# Fitting an antibody to a Deinococcus lysozyme inhibitor domain

The surface this antibody covers is a patch of loops and strands on a C-type lysozyme inhibitor domain-containing protein from Deinococcus. A loop of small residues offers exposed backbone, a neighboring turn presents histidine and glutamine, and a lysine lies near the end of the chain.

Target sequence: MKRLTLALATLILGTAQAATPPVQVNYRVYQYTCAGGQNLKVYYVQFGDQPMFAMLDWKGQRHGLAQAISASGARYASLSGPAGARGGLQWWEHQGTATLSTFTGNSTTTTKTLLTGCKTPGR

Starting antibody Fv: VH: EVQLVQSGAEVKKPGESLKISCKGSGYTFTRHNIGWVRQMPGKGLEWMGIILPVTGSTRYSPSFQGQVTISADKSITTAYLQWSSLKASDTAMYYCARNDPGYDLDYWGQGTLVTVSS VL: DIVMTQTPLSSPVTLGQPASISCRSSQSLEDDDGENLVSWLQQRPGQPPRLLIYDNSKRFSGVPDRFSGSGAGTDFTLKISRVEAEDVGVYYCMQGTQDTLTFGGGTKVEIK

The two are predicted to dock like this:
């Protein structure tokens, strides 16, 4: 009876829930200068082993762009709301330059260039 | 050092399936795409397609869309090229290459010779 | 799709002499800052391709300075200032977009 009571108290103290490991966040910030002299700040953010995200400001709005497949270079696209791709943004880096575009259709296959020739000394 | 090591040469008959591999090492596998390139005997290079291993997303050359399957297993840092039914015209050398945003296809595997004959 | 056309198909060269390889694209490869987005690959006999030149004119790591790239718009050139025996092989120009990568048809450099 007395030893059983002590064992139960010990088991209760030993049932603490294990802590969830924190998600590592890594980011870099780059300042781009584009054709026509416009400046653009881009944040590249990664959470753990997830794909890279790009965050940038365009016309007073902050956009989050997820990494997408690209045959050449690195491509980042905003996921527009339920209305499809139209009005979302694409940021494409290729061999030291980058282009900002907007999607003109419901898919990501057609774009209009917004900024081109974007470069940064840090990349 | 960045290395891409491909599986060994294959001798197959028409209609057989095949899956060849490309194991990457010496870099963060999930941060780079892997592309596949065909070289038919005595011919030039043909881009087949590419995969982003972290998501499994693919893009195929129009000439190869529906002809092959590109896949990856990021847990073993390996990309794959697969045929469900080989043809004699699939006889070629197949290369994998790492795609880097700054350089494009910067490091190449040694190649896998696939021979398909009756 | 962008088509890359290489000339000549074969370039026999005396050891120690220069070689020049041309690549023409079906569309301009020039960005707004005048940079041209062409790469060059070398494939020695029995070996995989290797990257020589990226961003039109920049040498990849470990590439000797006898290799140089130049050109603009639709016309690009790879030069070898003094051909050595190890330079025998096939040379490819390459360009990439978001959708595709394309190669030139190749130029064989051989010692005569």
């Amino acid at each position: 009876m007395k030893r059983l009571t002590l064992a139960l108290a010990t088991l209760i103290l030993g049932t603490a829930q294990a802590a969830t490991p924190p998600v590592q966040v890594n980011y870099r910030v780059y300042q781009y200068t584009c054709a026509g002299g416009q400046n653009l700040k881009v944040y590249y953010v990664q959470f753990g082993d997830q794909p890279m995200f790009a965050m940038l400001d365009w016309k007073g709005q902050r956009h989050g762009l997820a990494q997408a497949i690209s045959a050449s270079g690195a491509r980042y696209a905003s996921l527009s709301g339920p209305a499809g791709a139209r009005g979302g943004l694409q940021w494409w880096e290729h061999q030291g330059t980058a282009t900002l575009s907007t999607f003109t259709g419901n898919s990501t296959t057609t774009t209009k260039t917004l900024l081109t020739g974007c470069k940064t000394p840090g990349r | 050092e960045v290395q891409l090591v491909q599986s060994g040469a294959e001798v197959k008959k028409p209609g057989e399936s095949l899956k060849i591999s490309c194991k990457g090492s010496g870099y963060t596998f999930t941060r780079h795409n892997i592309g596949w390139v065909r070289q038919m005997p005595g011919k030039g290079l043909e881009w087949m397609g590419i995969i982003l291993p972290v998501t499994g997303s693919t893009r195929y050359s129009p000439s190869f869309q529906g002809q092959v399957t590109i896949s990856a297993d990021k847990s073993i840092t390996t990309a794959y090229l697969q045929w469900s039914s080989l043809k004699a015209s699939d006889t070629a050398m197949y290369y994998c290459a790492r795609n880097d945003p700054g350089y494009d296809l910067d490091y190449w595997g040694q190649g896998t010779l696939v021979t398909v004959s009756s | 799709d962008i088509v890359m056309t290489q000339t000549p198909l074969s370039s026999p060269v005396t050891l120690g002499q220069p070689a020049s390889i041309s690549c023409r694209s079906s569309q301009s490869l020039e960005d707004d800052d005048g940079e041209n987005l062409v790469s060059w690959l070398q494939q020695r006999p029995g070996q995989p391709p290797r990257l020589l030149i990226y961003d039109n004119s920049k040498r990849f790591s470990g590439v000797p300075d006898r290799f140089s790239g130049s050109g603009a718009g639709t016309d690009f050139t790879l030069k070898i200032s003094r051909v050595e025996a190890e330079d025998v092989g096939v040379y490819y120009c390459m360009q990439g977009t978001q959708d595709t990568l394309t190669f030139g048809g190749g130029t064989k450099v051989e010692i005569k």

Every structure and effect on binding described here comes from computation rather than experiment. Numbering is sequential along each chain, and antibody residues are marked heavy or light. Each design is made from, and compared with, the best one so far, called the template.

## The heavy loops and the contact with Lys119

The first design pairs heavy I50L in CDR-H2 with heavy P101S in CDR-H3. With both in place, predicted binding falls sharply. In the template, heavy Ile50 rests against target Ile69 and Ala71, while heavy Pro101 lies on target Gly73 and Ala74 and shares a backbone hydrogen bond with Gln95. The variant has no reliable pose. Altered packing or a looser loop could be responsible, but the two mutations cannot be separated.

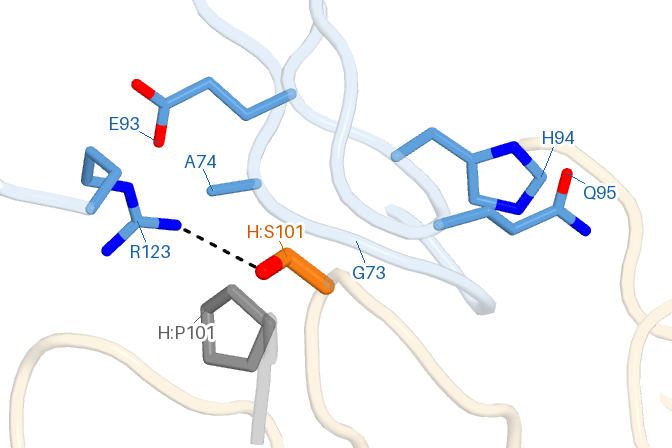
Heavy P101S, with the old side chain in gray, the new one in orange, and target residues including Gly73, Ala74 and Gln95 in blue. Here and below, any dashes link polar atoms that lie close in one sampled model; the text follows the consensus of the predictions, so the two can differ.

Under light E35N, in CDR-L1, the computed affinity does not appreciably move, and the template stays. A salt bridge to target Lys119 becomes a hydrogen bond, and heavy Asp104 gains a bond to the backbone of target Gly73. A neutral polar partner seems enough for this lysine.

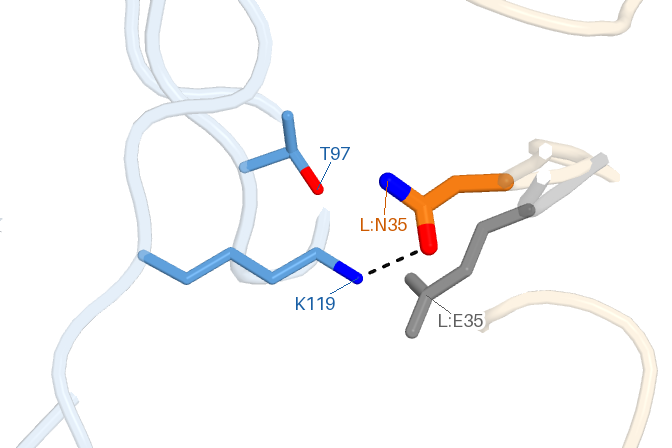
Light E35N beside target Thr97 and Lys119.

Light T35 is another option at that position: the mutation E35T probably makes a much worse binder, as modelled. No dependable pose emerges. Threonine is short and branches close to the backbone, so it may miss target Lys119 or distort the loop where glutamate and asparagine both fit.

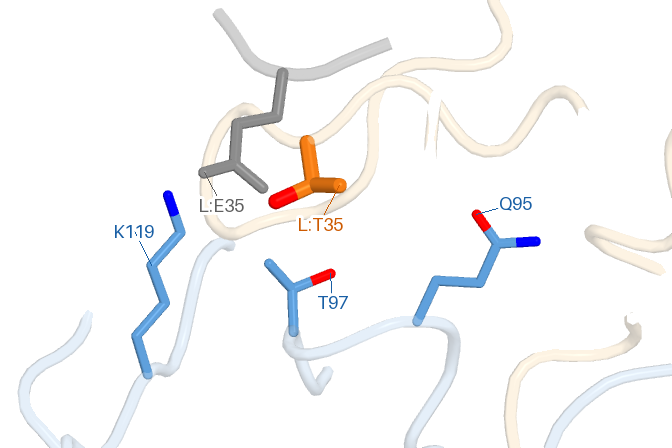
Light E35T laid onto the template's pose, near target Gln95, Thr97 and Lys119.

With heavy S57M in CDR-H2, predicted binding falls. The small serine sits against target Ile69. Methionine may be too long for that space, though the variant's placement is too uncertain to tell.

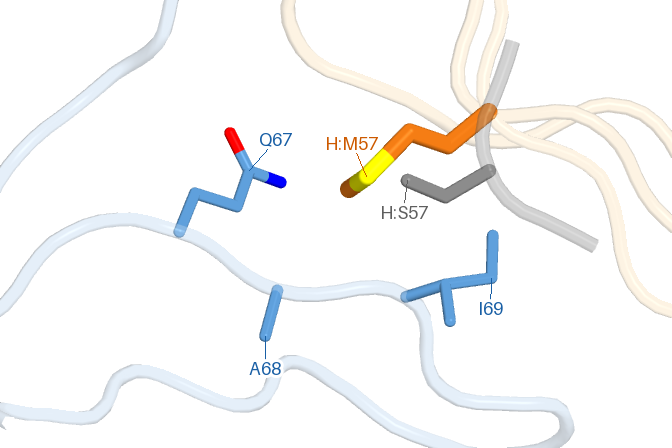
Heavy S57M with target Gln67, Ala68 and Ile69.

## Around Ser72 and Gln95

Under heavy D104W and light D55N together, the expected affinity moves far downward. Heavy Asp104, in CDR-H3, hydrogen bonds to target Ser72, His94 and Gln95, and light Asp55, in CDR-L2, reaches that glutamine through its backbone. The variant cannot be placed with confidence. Tryptophan plausibly crowds this polar site, but either mutation could contribute.

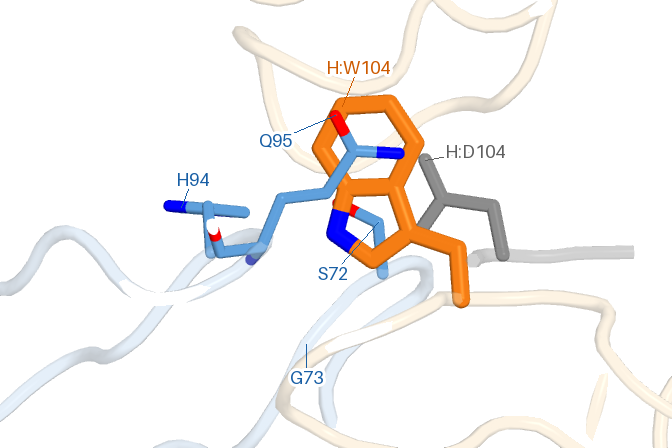
Heavy D104W among target Ser72, Gly73, His94 and Gln95.

For heavy D104G with light T97K, the prediction is a much worse binder, again without a settled pose. Glycine removes the aspartate's hydrogen-bonding side chain. Lysine adds length and charge in CDR-L3, where light Thr97 pairs backbone to backbone with target Ser72. Their separate costs are unknown.

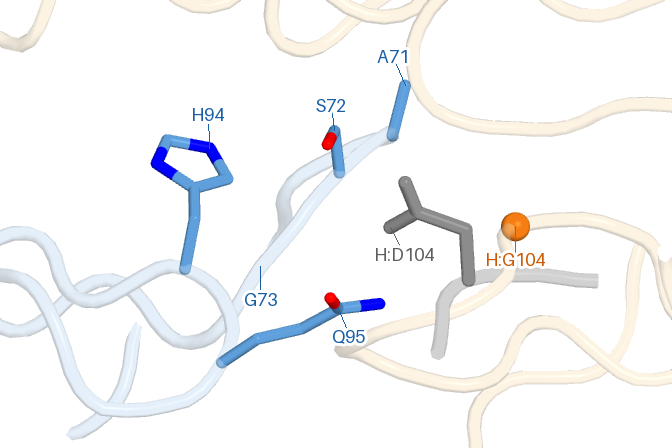
Heavy D104G near target Ser72, His94 and Gln95.

## The light loops, from Trp92 to Thr116

With light Q98P in CDR-L3, predicted binding rises, and this design becomes the template. Proline gives up glutamine's hydrogen bond to target Gln90 but keeps the backbone bond with Ala71 and the packing against Arg75 and Trp92. Its backbone also gains a hydrogen bond to target Arg75. The rigid ring may hold the loop in a shape that suits these contacts.

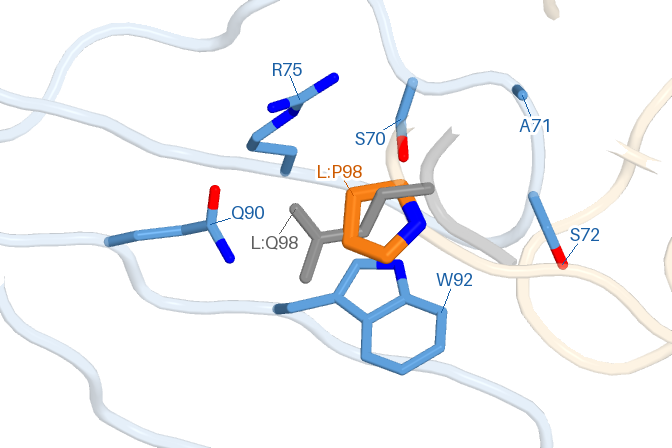
Light Q98P with target Ala71, Arg75, Gln90 and Trp92.

Under light D31Q, in CDR-L1, the modelled affinity holds steady, and the mutation is not kept. Aspartate only grazes target Thr97, and glutamine only grazes target Thr99 and Thr116, so little appears to depend on either.

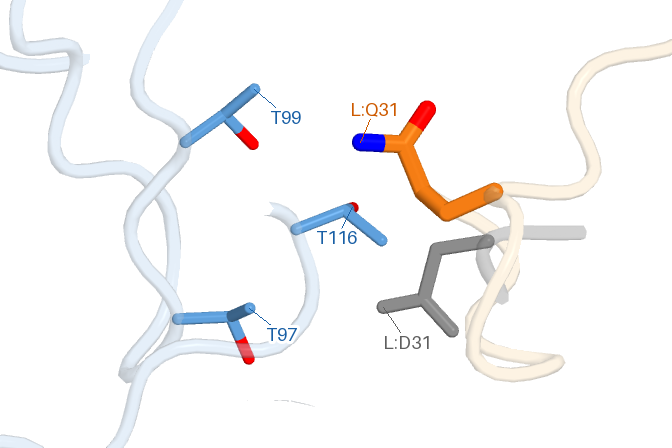
Light D31Q near target Thr97, Thr99 and Thr116.

Light G96I, in CDR-L3, is expected to give a far weaker binder. The glycine lies just within reach of target Ser72, Trp92 and His94, and the variant finds no convincing pose. A residue with little contact can still matter: there is probably no room here for a branched side chain, or the loop needs glycine's flexibility.

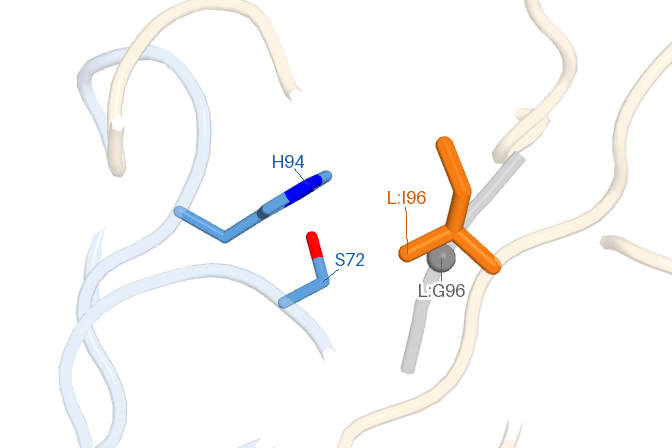
Light G96I beside target Ser72 and His94.

With light T100W, farther along that loop, computed binding stays level and the template is unchanged. Both threonine and tryptophan merely brush target Ala71, suggesting that the extra bulk finds nothing to grip.

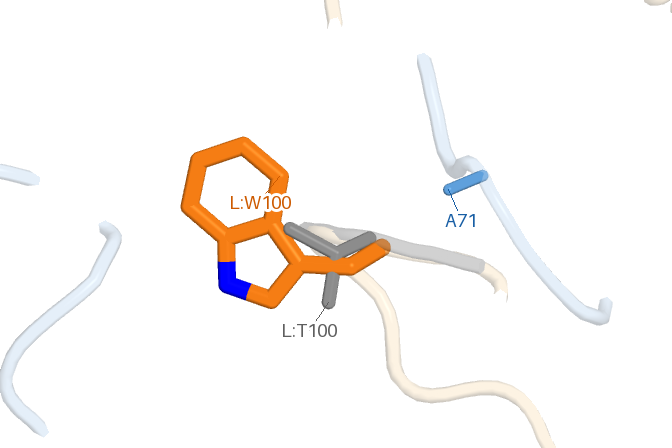
Light T100W and target Ala71.

## The His94 and Gln95 turn

Under heavy D104S, the predicted affinity moves downward. In the template, the aspartate hydrogen bonds to target Ser72, His94, Gln95 and the backbone of Gly73, whereas serine makes only faint contact with Ser72 and Gln95. This design isolates the position, and it suggests that the network needs the carboxylate's reach and its two oxygens.

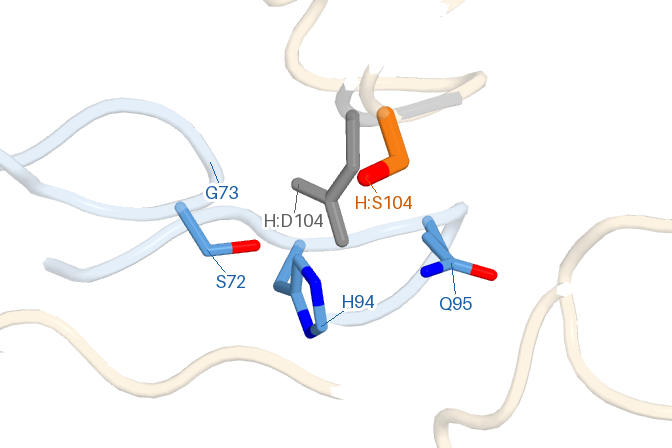
Heavy D104S among target Ser72, Gly73, His94 and Gln95.

Light S39Y with light P98M is computed to be a roughly neutral change, and neither is carried forward. In CDR-L1, tyrosine trades serine's hydrogen bond to target Gln95 for packing. Methionine keeps the contacts with target Ala71 and Trp92 but exchanges Arg75 for Gln90. Elsewhere, heavy Asp104 lets go of target His94, and light Asp32 gains a hydrogen bond to target Thr116. Gains and losses may cancel.

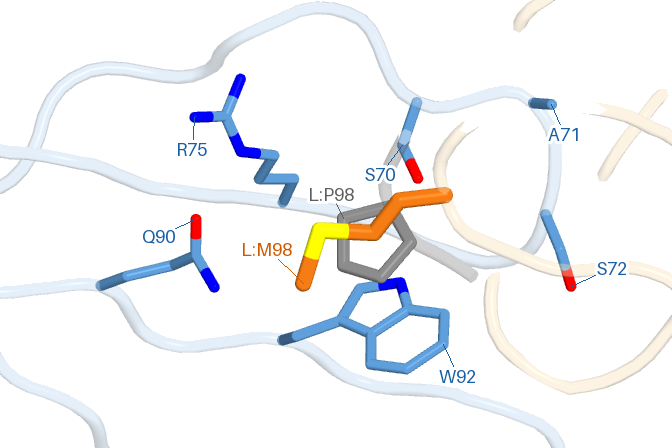
Light P98M with target Ala71, Arg75, Gln90 and Trp92.

## CDR-H2 and CDR-L1

With heavy L52D and light E35N in place, predicted binding rises, and both enter the template. Leucine's packing against target Gln67 gives way to an aspartate that skims Pro51 and Ile69. Light Asn35 again hydrogen bonds to target Lys119, while heavy Asn33 loses its bond to the backbone of target Ser70. E35N alone is neutral on the earlier template, which hints at a role for L52D, but that mutation is never tested alone. The contacts do not explain the gain.

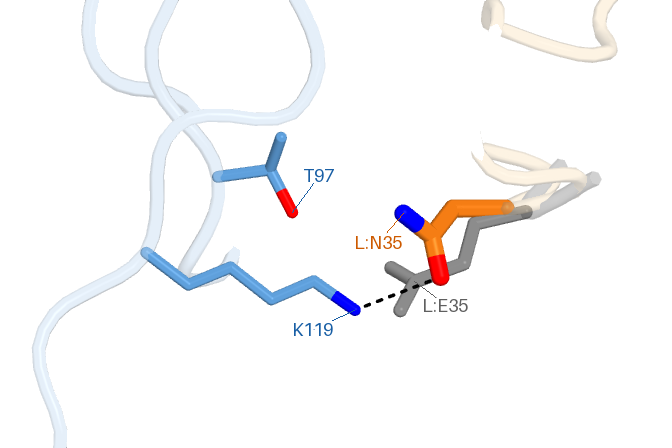
Light E35N with target Thr97 and Lys119.

Under light L37H, the modelled affinity moves upward, making this design the template. Leucine leans on target His94, while histidine lies against both His94 and Gln95. Light Thr97 gains another hydrogen bond to target Ser72 as heavy Asp104 loses its own. A flat, polar ring may match this polar turn better than an aliphatic side chain does.

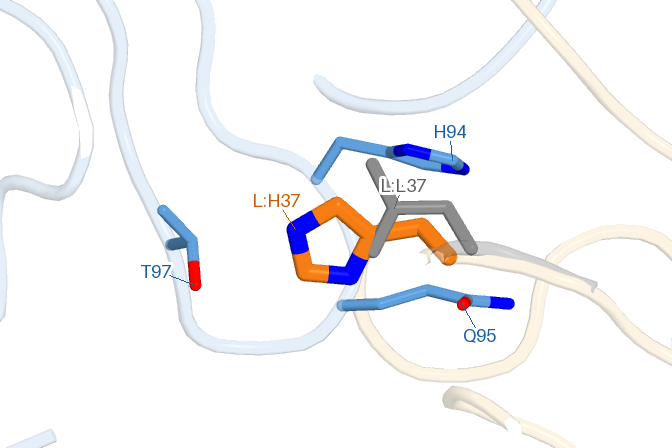
Light L37H beside target His94, Gln95 and Thr97.

Light D32Q is predicted to be a neutral change and is left behind. Either side chain rests against target Thr116, so that contact does not seem to need a charge.

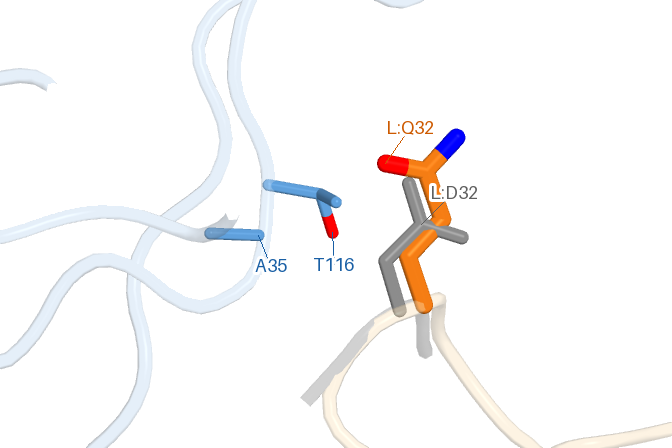
Light D32Q near target Ala35 and Thr116.

With heavy I51N, expected binding stays level, and the template keeps its isoleucine. Both residues scarcely reach target Ile69, which may be why the switch in polarity matters so little.

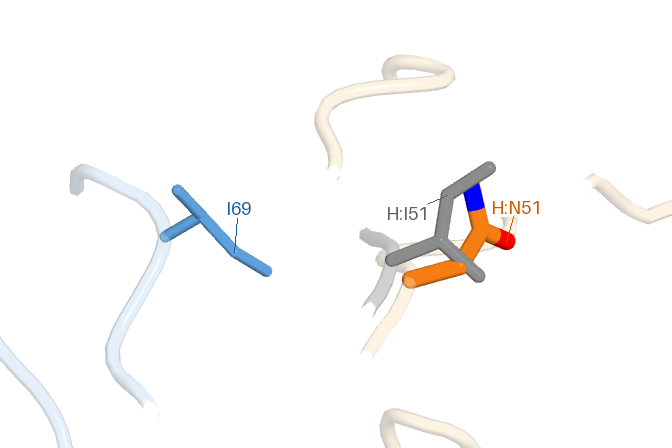
Heavy I51N and target Ile69.

Under light V38Y, the computed affinity is essentially unmoved, so valine stays. A marginal contact with target Gln95 becomes a hydrogen bond from the tyrosine's backbone, and heavy Asp104 regains its bond to target Ser72. In apparent exchange, light His37 comes away from target His94, and light Thr97 loses its extra bond to target Ser72.

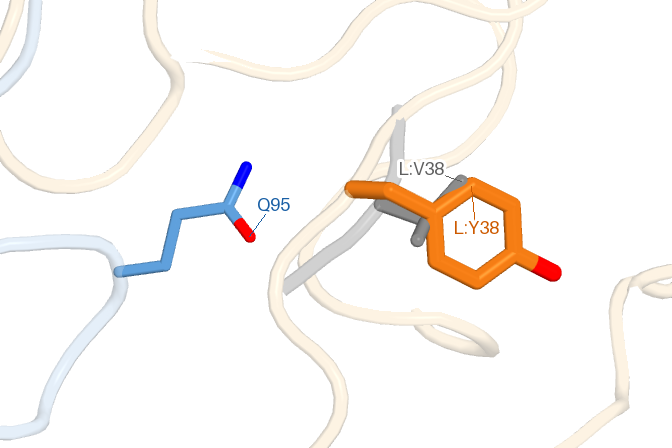
Light V38Y beside target Gln95.

## The whole interface

The best design overall carries heavy L52D with light E35N, L37H and Q98P. It is predicted to bind far better than the starting antibody, and its interface is modelled with confidence.

Final antibody Fv: VH: EVQLVQSGAEVKKPGESLKISCKGSGYTFTRHNIGWVRQMPGKGLEWMGIIDPVTGSTRYSPSFQGQVTISADKSITTAYLQWSSLKASDTAMYYCARNDPGYDLDYWGQGTLVTVSS VL: DIVMTQTPLSSPVTLGQPASISCRSSQSLEDDDGNNHVSWLQQRPGQPPRLLIYDNSKRFSGVPDRFSGSGAGTDFTLKISRVEAEDVGVYYCMQGTPDTLTFGGGTKVEIK

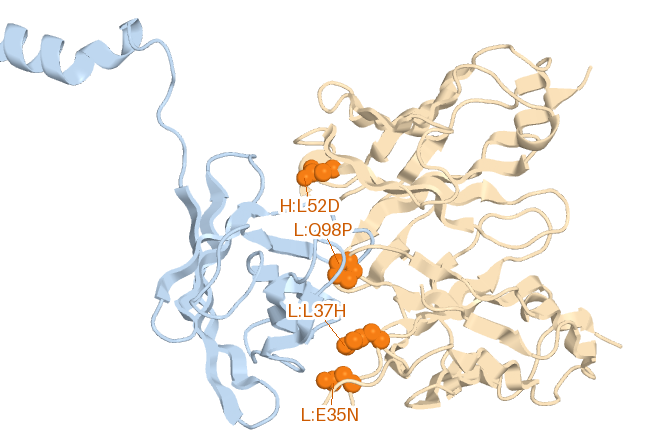
The final complex, with the target in pale blue, the antibody in pale orange and the side chains that differ from the start as orange spheres.

The predictions favor a binder that holds two neighboring features. At the target's His94 and Gln95 turn, they prefer aspartate at heavy 104 and histidine at light 37, supported by light Ser39 and Asp55. Along target Ile69 to Arg75, they favor the existing packing of heavy Trp47, Ile50 and Pro101, together with backbone hydrogen bonds from light 97 and 98, where proline outranks glutamine at 98. Light Asp99 adds a salt bridge to target Arg75 in the final model. Target Lys119 accepts glutamate or asparagine at light 35, and the asparagine does best alongside aspartate at heavy 52.

The predictions argue against replacing heavy Asp104, against threonine at light 35, and against adding bulk at light Gly96 or heavy Ser57. They also disfavor the pairing of heavy I50L and P101S. Light 31, 32, 38 and 100 and heavy 51 tolerate the substitutions tried, with no computed gain.